The target is the CheW protein from Sediminispirochaeta, or possibly one domain of it.

Target sequence: MPIDNSSQYLTFSIDESVYAIPIASVREVLELQPITRLPGSDDSVLGIINVRGRSVPVSDVRVLFGLQPRKVSGDNVIIVLETISKSEMKTVGMLTDAVHEVLEISDSVIEEQPVMGDAAGENFIKGIGNQHDRFIVIVDIDRMFGET

Starting minibinder sequence: RNRLLRRLEIWLYRAAEEAKRATTKKGKWIIYIDYQVMFHLAKELFEEEEDDEEIREEIKEFLELMMEFLKEDPDFKELYLEFKDEFEEILNQ

A model of the two together, with the target as the first chain:
């Protein structure tokens, strides 16, 4: 990993839990927009939105985390990301309950977690950061949106 | 011409346009986050492009434009003040 002792993250929440992703992956943050459902798509995919003339698929982070879906509301926030899957750059949207801040998190405060491999391969967690006496779950977005 | 820098320029103009129309605290907060991401991405790119004076100058121009937008909008003056010292340090390089 060619980084120094800290990195910049965007934090967001699902329910009471706070998560973080590197800002280098973030393309923009949007208020909820109308989502067009796509028949036959994966259960985690809510549909598509139009971002300046381009169709961007939006996934429900609750479904990706194995949680119960919740009805989408105007309070939701979409984070548009770039991710790499099979050596291809893809643009995807991630539906969250809220976004909070850009935060620098030192590698020294991130405790790596063992890969919690179950049969479903649901391990999207790189580690747990402790910042300002709060735990922040560091997420691997490439693993979340791709097969490795 | 750097693809990230072009994306940031488009994003900046969009965020400024949305800032003029934002009427809710949540809407303004989302734009605040957009500005923070853009600033820190531009700073990271500036640090990565040590040997490309043309790109570094273009990043300075982007940051100058962002700082003007922040300074002129009362809703974002605290963000202007937050970024001011780092911005001036970049300009002096």
């Amino acid at each position: 990993m060619p980084i120094d002792n800290s990195s910049q993250y965007l934090t967001f929440s699902i329910d009471e839990s706070v998560y973080a992703i590197p800002i280098a992956s973030v393309r923009e943050v949007l208020e909820l927009q109308p989502i067009t459902r796509l028949p036959g798509s994966d259960d985690s995919v809510l549909g598509i939105i139009n971002v300046r003339g381009r169709s961007v698929p939006v996934s429900d982070v609750r479904v990706l985390f194995g949680l119960q879906p919740r009805k989408v509301s105007g309070d939701n926030v979409i984070i548009v990301l770039e991710t790499i899957s099979k050596s291809e750059m893809k643009t995807v949207g991630m539906l969250t309950d809220a976004v909070h801040e850009v935060l620098e998190i030192s590698d020294s405060v991130i405790e790596e977690q063992p890969v919690m491999g179950d049969a479903a391969g649901e391990n999207f967690i790189k580690g747990i950061g402790n910042q300002h006496d709060r735990f922040i779950v560091i997420v691997d977005i490439d693993r979340m949106f791709g097969e490795t | 011409r750097n693809r990230l820098l072009r994306r940031l320029e488009i994003w900046l103009y969009r965020a400024a346009e949305e800032a003029k129309r934002a009427t809710t605290k949540k809407g303004k907060w989302i734009i605040y986050i957009d500005y923070q991401v853009m600033f820190h991405l531009a700073k990271e790119l500036f640090e990565e492009e040590e040997d490309d004076e043309e790109i570094r100058e273009e990043i300075k121009e982007f940051l100058e434009l962002m700082m003007e937008f922040l300074k002129e909008d009362p809703d974002f003056k605290e963000l202007y003040l937050e970024f001011k010292d780092e911005f001036e340090e970049i300009l002096n390089q």

All structures and binding outcomes here are computer predictions, not measurements.

The first trial puts histidine in place of the binder's Asp34 and tryptophan in place of His40, both in helix 2. Asp34 hydrogen-bonds to the backbone of target Val29, and His40 lies against target Gln8 and Val102. The pair is predicted to be harmless but no improvement, so the starting design remains the incumbent. His34 keeps the hydrogen bond and adds packing against Val29, while Trp40 keeps the old partners, which may explain the unchanged standing.

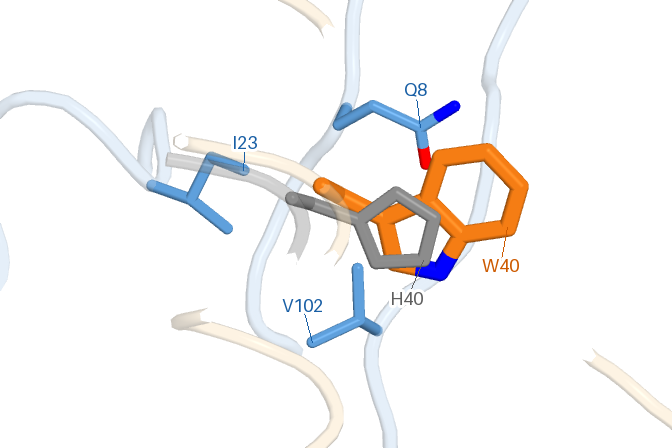
Tryptophan in place of His40 near target Gln8, Ile23 and Val102, with the old side chain gray, the new one orange and target residues blue. Each close-up shows one of several predicted models, with close polar atoms joined by dashes; the text counts only contacts that most of the models share.

Trial 2 tests methionine in place of Asp34, the hydrogen-bond partner of target Val29. This variant ranks far lower, and no reliable bound arrangement emerges. Methionine is a poor hydrogen bonder and probably leaves the target's strand backbone unsatisfied.

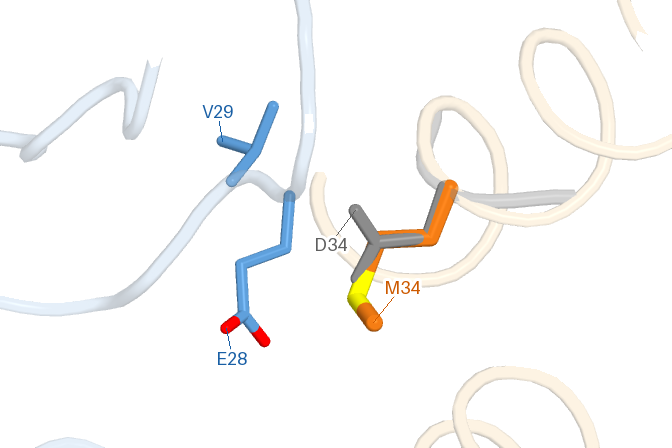
Methionine in place of Asp34, overlaid on the incumbent's pose, with target Glu28 and Val29.

Trial 3 introduces tryptophan in place of the binder's Val37, which rests against target Ile23 and Val26. The modelled interface deteriorates sharply, leaving the binder's placement uncertain. The indole is probably too large for a site that accommodates valine.

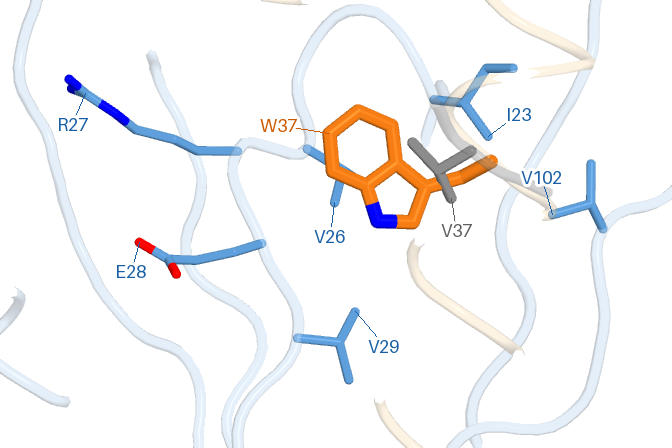
Tryptophan in place of Val37, with target Ile23, Val26, Arg27, Glu28, Val29 and Val102.

In trial 4, leucine stands in place of the binder's Trp29, which hydrogen-bonds to the backbone of target Val99 and leans on His100. The variant is predicted to bind much worse and has no dependable pose. Leucine lacks both the indole NH and the broad ring, so hydrophobicity alone appears insufficient.

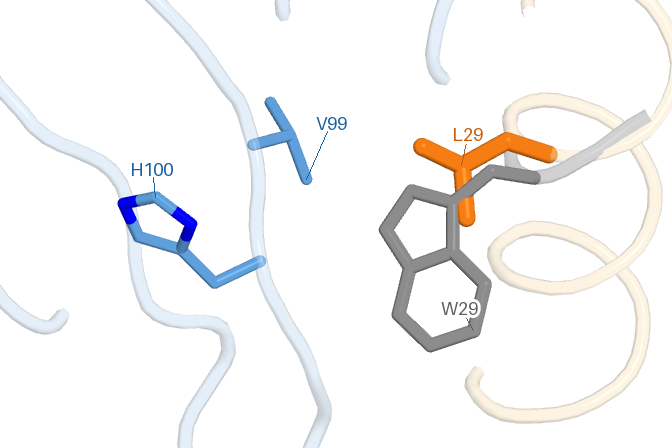
Leucine in place of Trp29, with target Val99 and His100.

Trial 5 places histidine in place of Val37, beside target Ile23 and Val26. It ranks lower, again without a trustworthy pose. Like tryptophan, histidine brings a rigid ring to a spot that seems to suit a small aliphatic group.

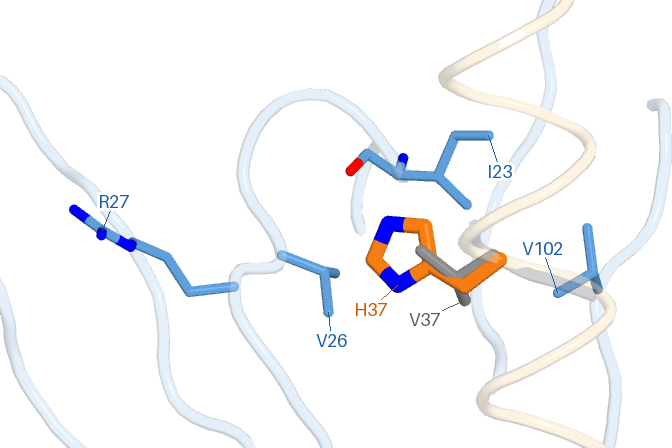
Histidine in place of Val37, overlaid on the incumbent's pose, with target Ile23, Val26, Arg27 and Val102.

Trial 6 uses lysine in place of the binder's Ile30, which nestles against target Val29, Glu31 and Val77. The replacement is predicted to be very damaging, and the docking becomes uncertain. Although Glu31 is close, burying a charge beside the valines probably costs more than a salt bridge could return.

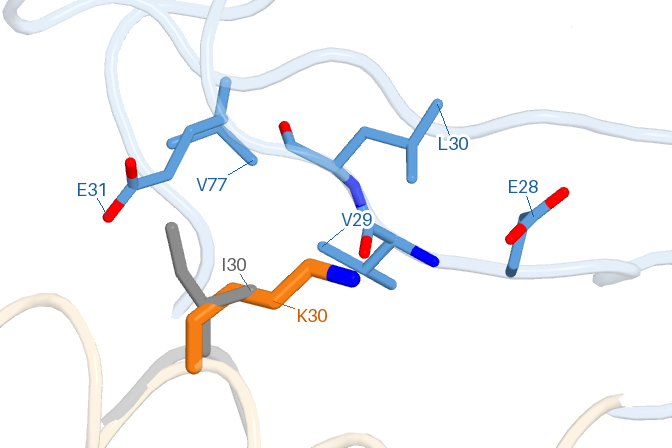
Lysine in place of Ile30, overlaid on the incumbent's pose, with target Glu28, Val29, Leu30, Glu31 and Val77.

Trial 7 has lysine in place of the binder's Glu44, which only grazes target Gln8 and Ile23. The design ranks far lower and yields no credible pose. Such faint contacts do not explain the loss, though the charge reversal may matter beyond them.

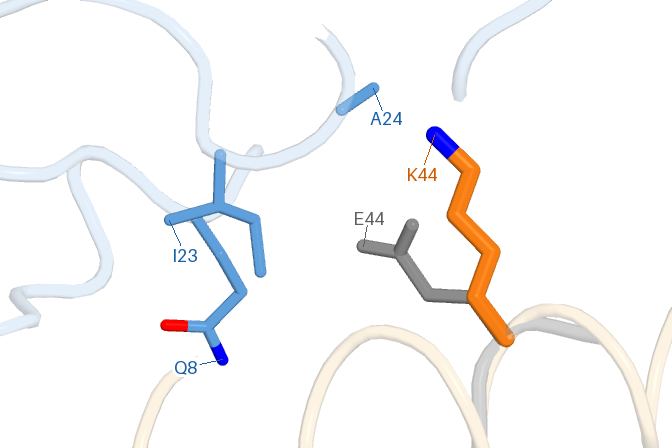
Lysine in place of Glu44, overlaid on the incumbent's pose, with target Gln8, Ile23 and Ala24.

Trial 8 tries arginine in place of Ile30, against target Val29, Glu31 and Val77. Binding is predicted to be far worse, with no secure placement. As with lysine, a long, charged side chain seems ill suited to this largely nonpolar patch.

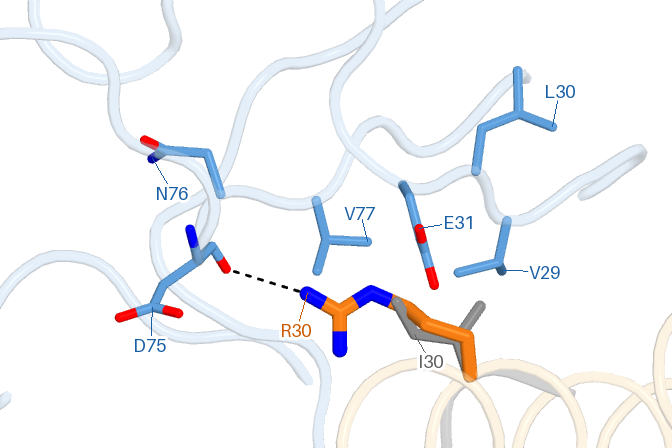
Arginine in place of Ile30, with target Val29, Leu30, Glu31, Asp75, Asn76 and Val77.

Trial 9 combines arginine in place of Trp11, in helix 1, with histidine in place of Ile33, in helix 2. Trp11 covers target Arg27 and Glu28, and Ile33 touches target Val99. Together the replacements are predicted to be harmful, and the pose is unreliable. Arginine could be repelled by Arg27, and histidine could weaken nonpolar packing, but their effects cannot be separated.

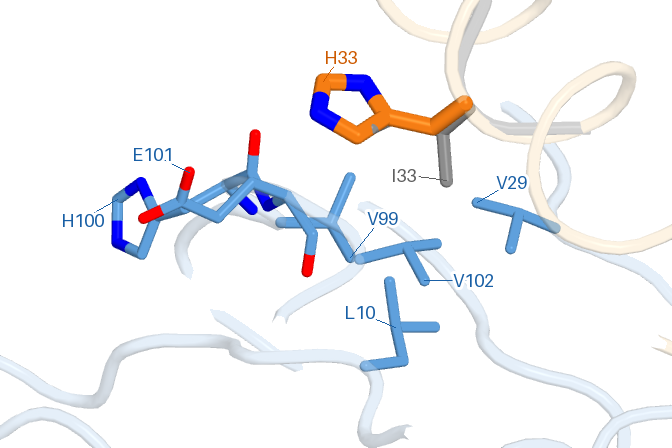
Histidine in place of Ile33, overlaid on the incumbent's pose, with target Leu10, Val29, Val99, His100, Glu101 and Val102.

Trial 10 sets arginine in place of Tyr32, a helix 2 residue with no persistent target contact. The variant ranks higher and becomes the incumbent. Arg32 makes no lasting contact either, so the interface offers no explanation; an effect on the binder's own fold is possible.

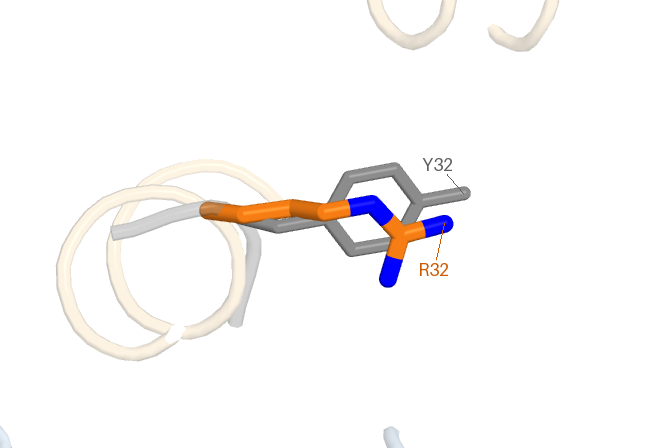
Arginine in place of Tyr32, with no target residue near enough to draw.

Trial 11 examines aspartate in place of Ile10, in helix 1, which also has no regular partner on the target. This is predicted to be helpful and is carried forward. Asp10 likewise stays out of steady contact, leaving the gain unexplained.

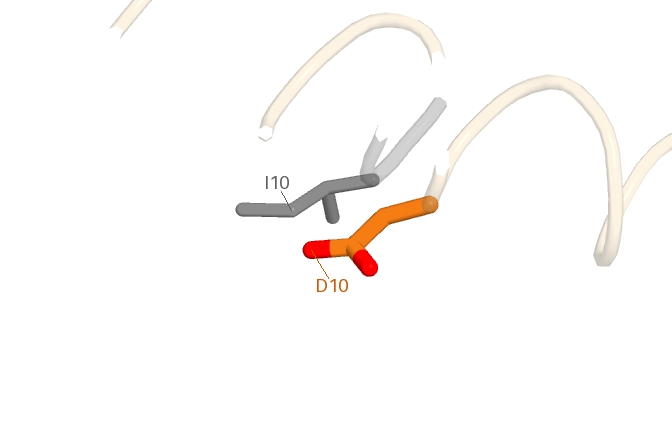
Aspartate in place of Ile10, with no target residue near enough to draw.

Trial 12 puts glutamine in place of the binder's Leu41, which in the incumbent sits against target Ile23 and Ala24. The modelled interface improves, and the replacement is kept. Gln41 still touches Ile23 and now hydrogen-bonds to the backbone of target Ile23 and Val26. Its amide probably satisfies polar groups that leucine could only cover, outweighing the loss of a salt bridge between binder Arg7 and target Glu82.

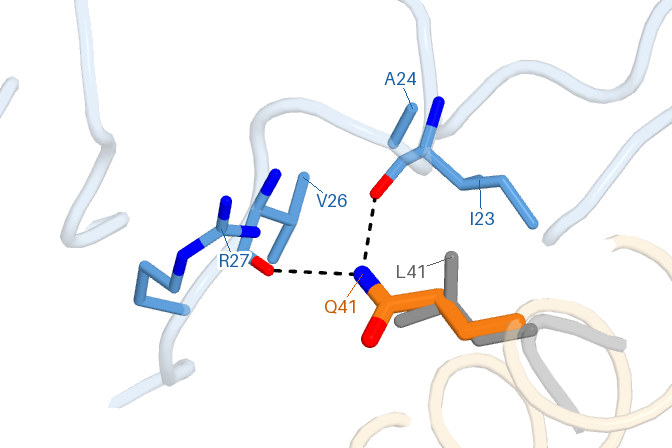
Glutamine in place of Leu41, with target Ile23, Ala24, Val26 and Arg27.

Trial 13 pairs valine in place of Ile30 with asparagine in place of Asp34. Ile30 now contacts target Val29, Leu30, Glu31 and Val77, while Asp34 both hydrogen-bonds to and touches Val29. The pair is predicted to be advantageous and enters the incumbent. The binder's Val30 gives up only Val77, and Asn34 preserves the aspartate's contacts. A snugger fit or the removal of a negative charge near target Glu28 could be responsible, but neither replacement is tested alone.

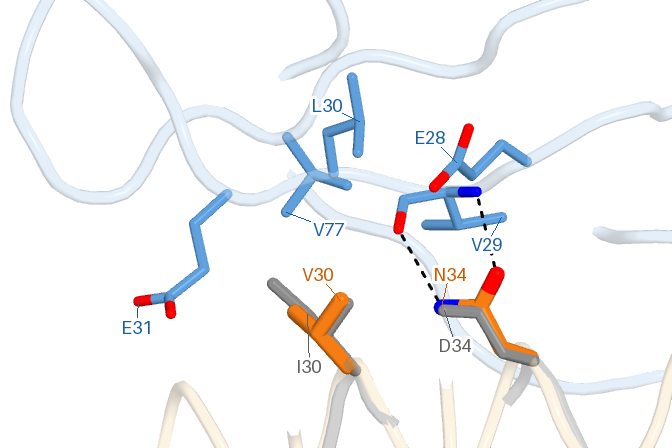
Valine in place of Ile30 and asparagine in place of Asp34, with target Glu28, Val29, Leu30, Glu31 and Val77.

Trial 14 tests methionine in place of the binder's Lys26, which hydrogen-bonds to the backbone of the target's Gly74, Asp75 and Asn76 loop and lies along Asp75. The replacement is predicted to be tolerated, without gain, and the incumbent stands. Met26 loses the hydrogen bonds but rests against target Glu31 and Asp75, so packing may compensate.

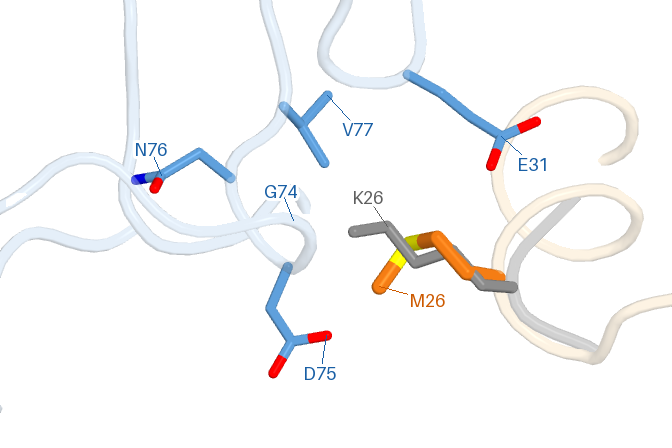
Methionine in place of Lys26, with target Glu31, Gly74, Asp75, Asn76 and Val77.

Trial 15 introduces leucine in place of His40, next to target Gln8 and Val102. The variant is predicted to bind worse and is dropped. Leu40 keeps both partners and adds Ile23, but binder Gln41 loses its packing there. The binder's Trp29 and Ile33 shift from target Val99 to His100 and Glu101, respectively, and Trp11 gains target Val26. Since tryptophan was accepted in the paired first trial, a flat ring at position 40 may help seat the helix.

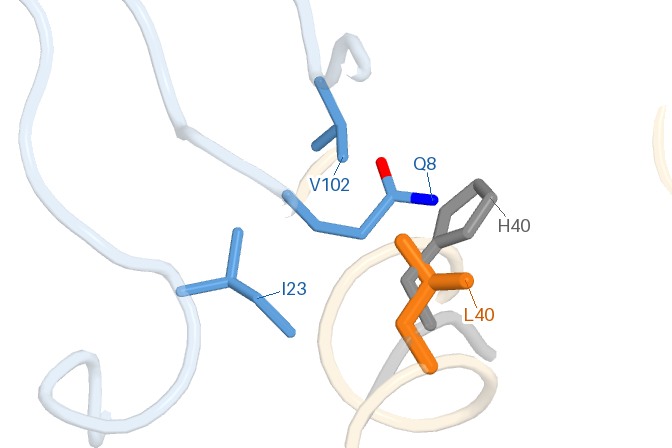
Leucine in place of His40, with target Gln8, Ile23 and Val102.

The best design is the incumbent from trial 13, carrying Asp10, Val30, Arg32, Asn34 and Gln41. It ranks far higher than the start, and its interface is predicted with confidence.

Final sequence: RNRLLRRLEDWLYRAAEEAKRATTKKGKWVIRINYQVMFHQAKELFEEEEDDEEIREEIKEFLELMMEFLKEDPDFKELYLEFKDEFEEILNQ

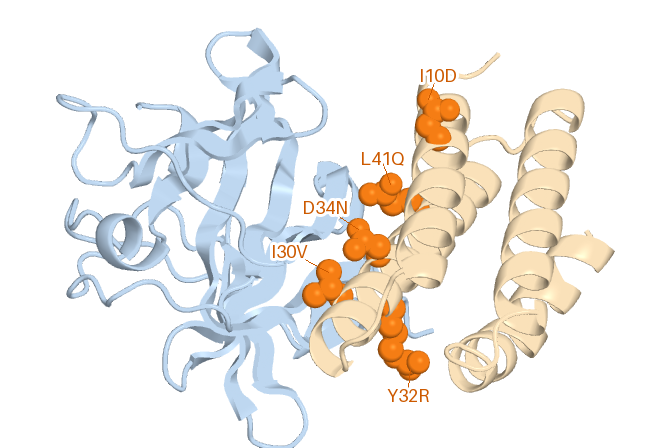
The final complex, with the target pale blue, the binder pale orange and side chains that differ from the start as orange spheres.

The predictions favor a binder whose second helix combines compact nonpolar packing with hydrogen bonds to the target's backbone. Those bonds come from tryptophan at binder position 29 (to target Val99), asparagine or another hydrogen-bonding residue at 34 (to target Val29) and glutamine at 41 (to target Ile23 and Val26). Packing calls for valine or isoleucine at 30, valine at 37 and probably an aromatic ring at 40. Ile33 and, in helix 1, Trp11 are worth retaining, although they were only changed together. Position 26 accepts lysine or methionine, and Asp10 and Arg32 are favored for reasons the contacts do not reveal. The replacements to avoid, by these predictions, are positive charges at 30, rings at 37, methionine at 34, leucine at 29 or 40, and lysine at 44.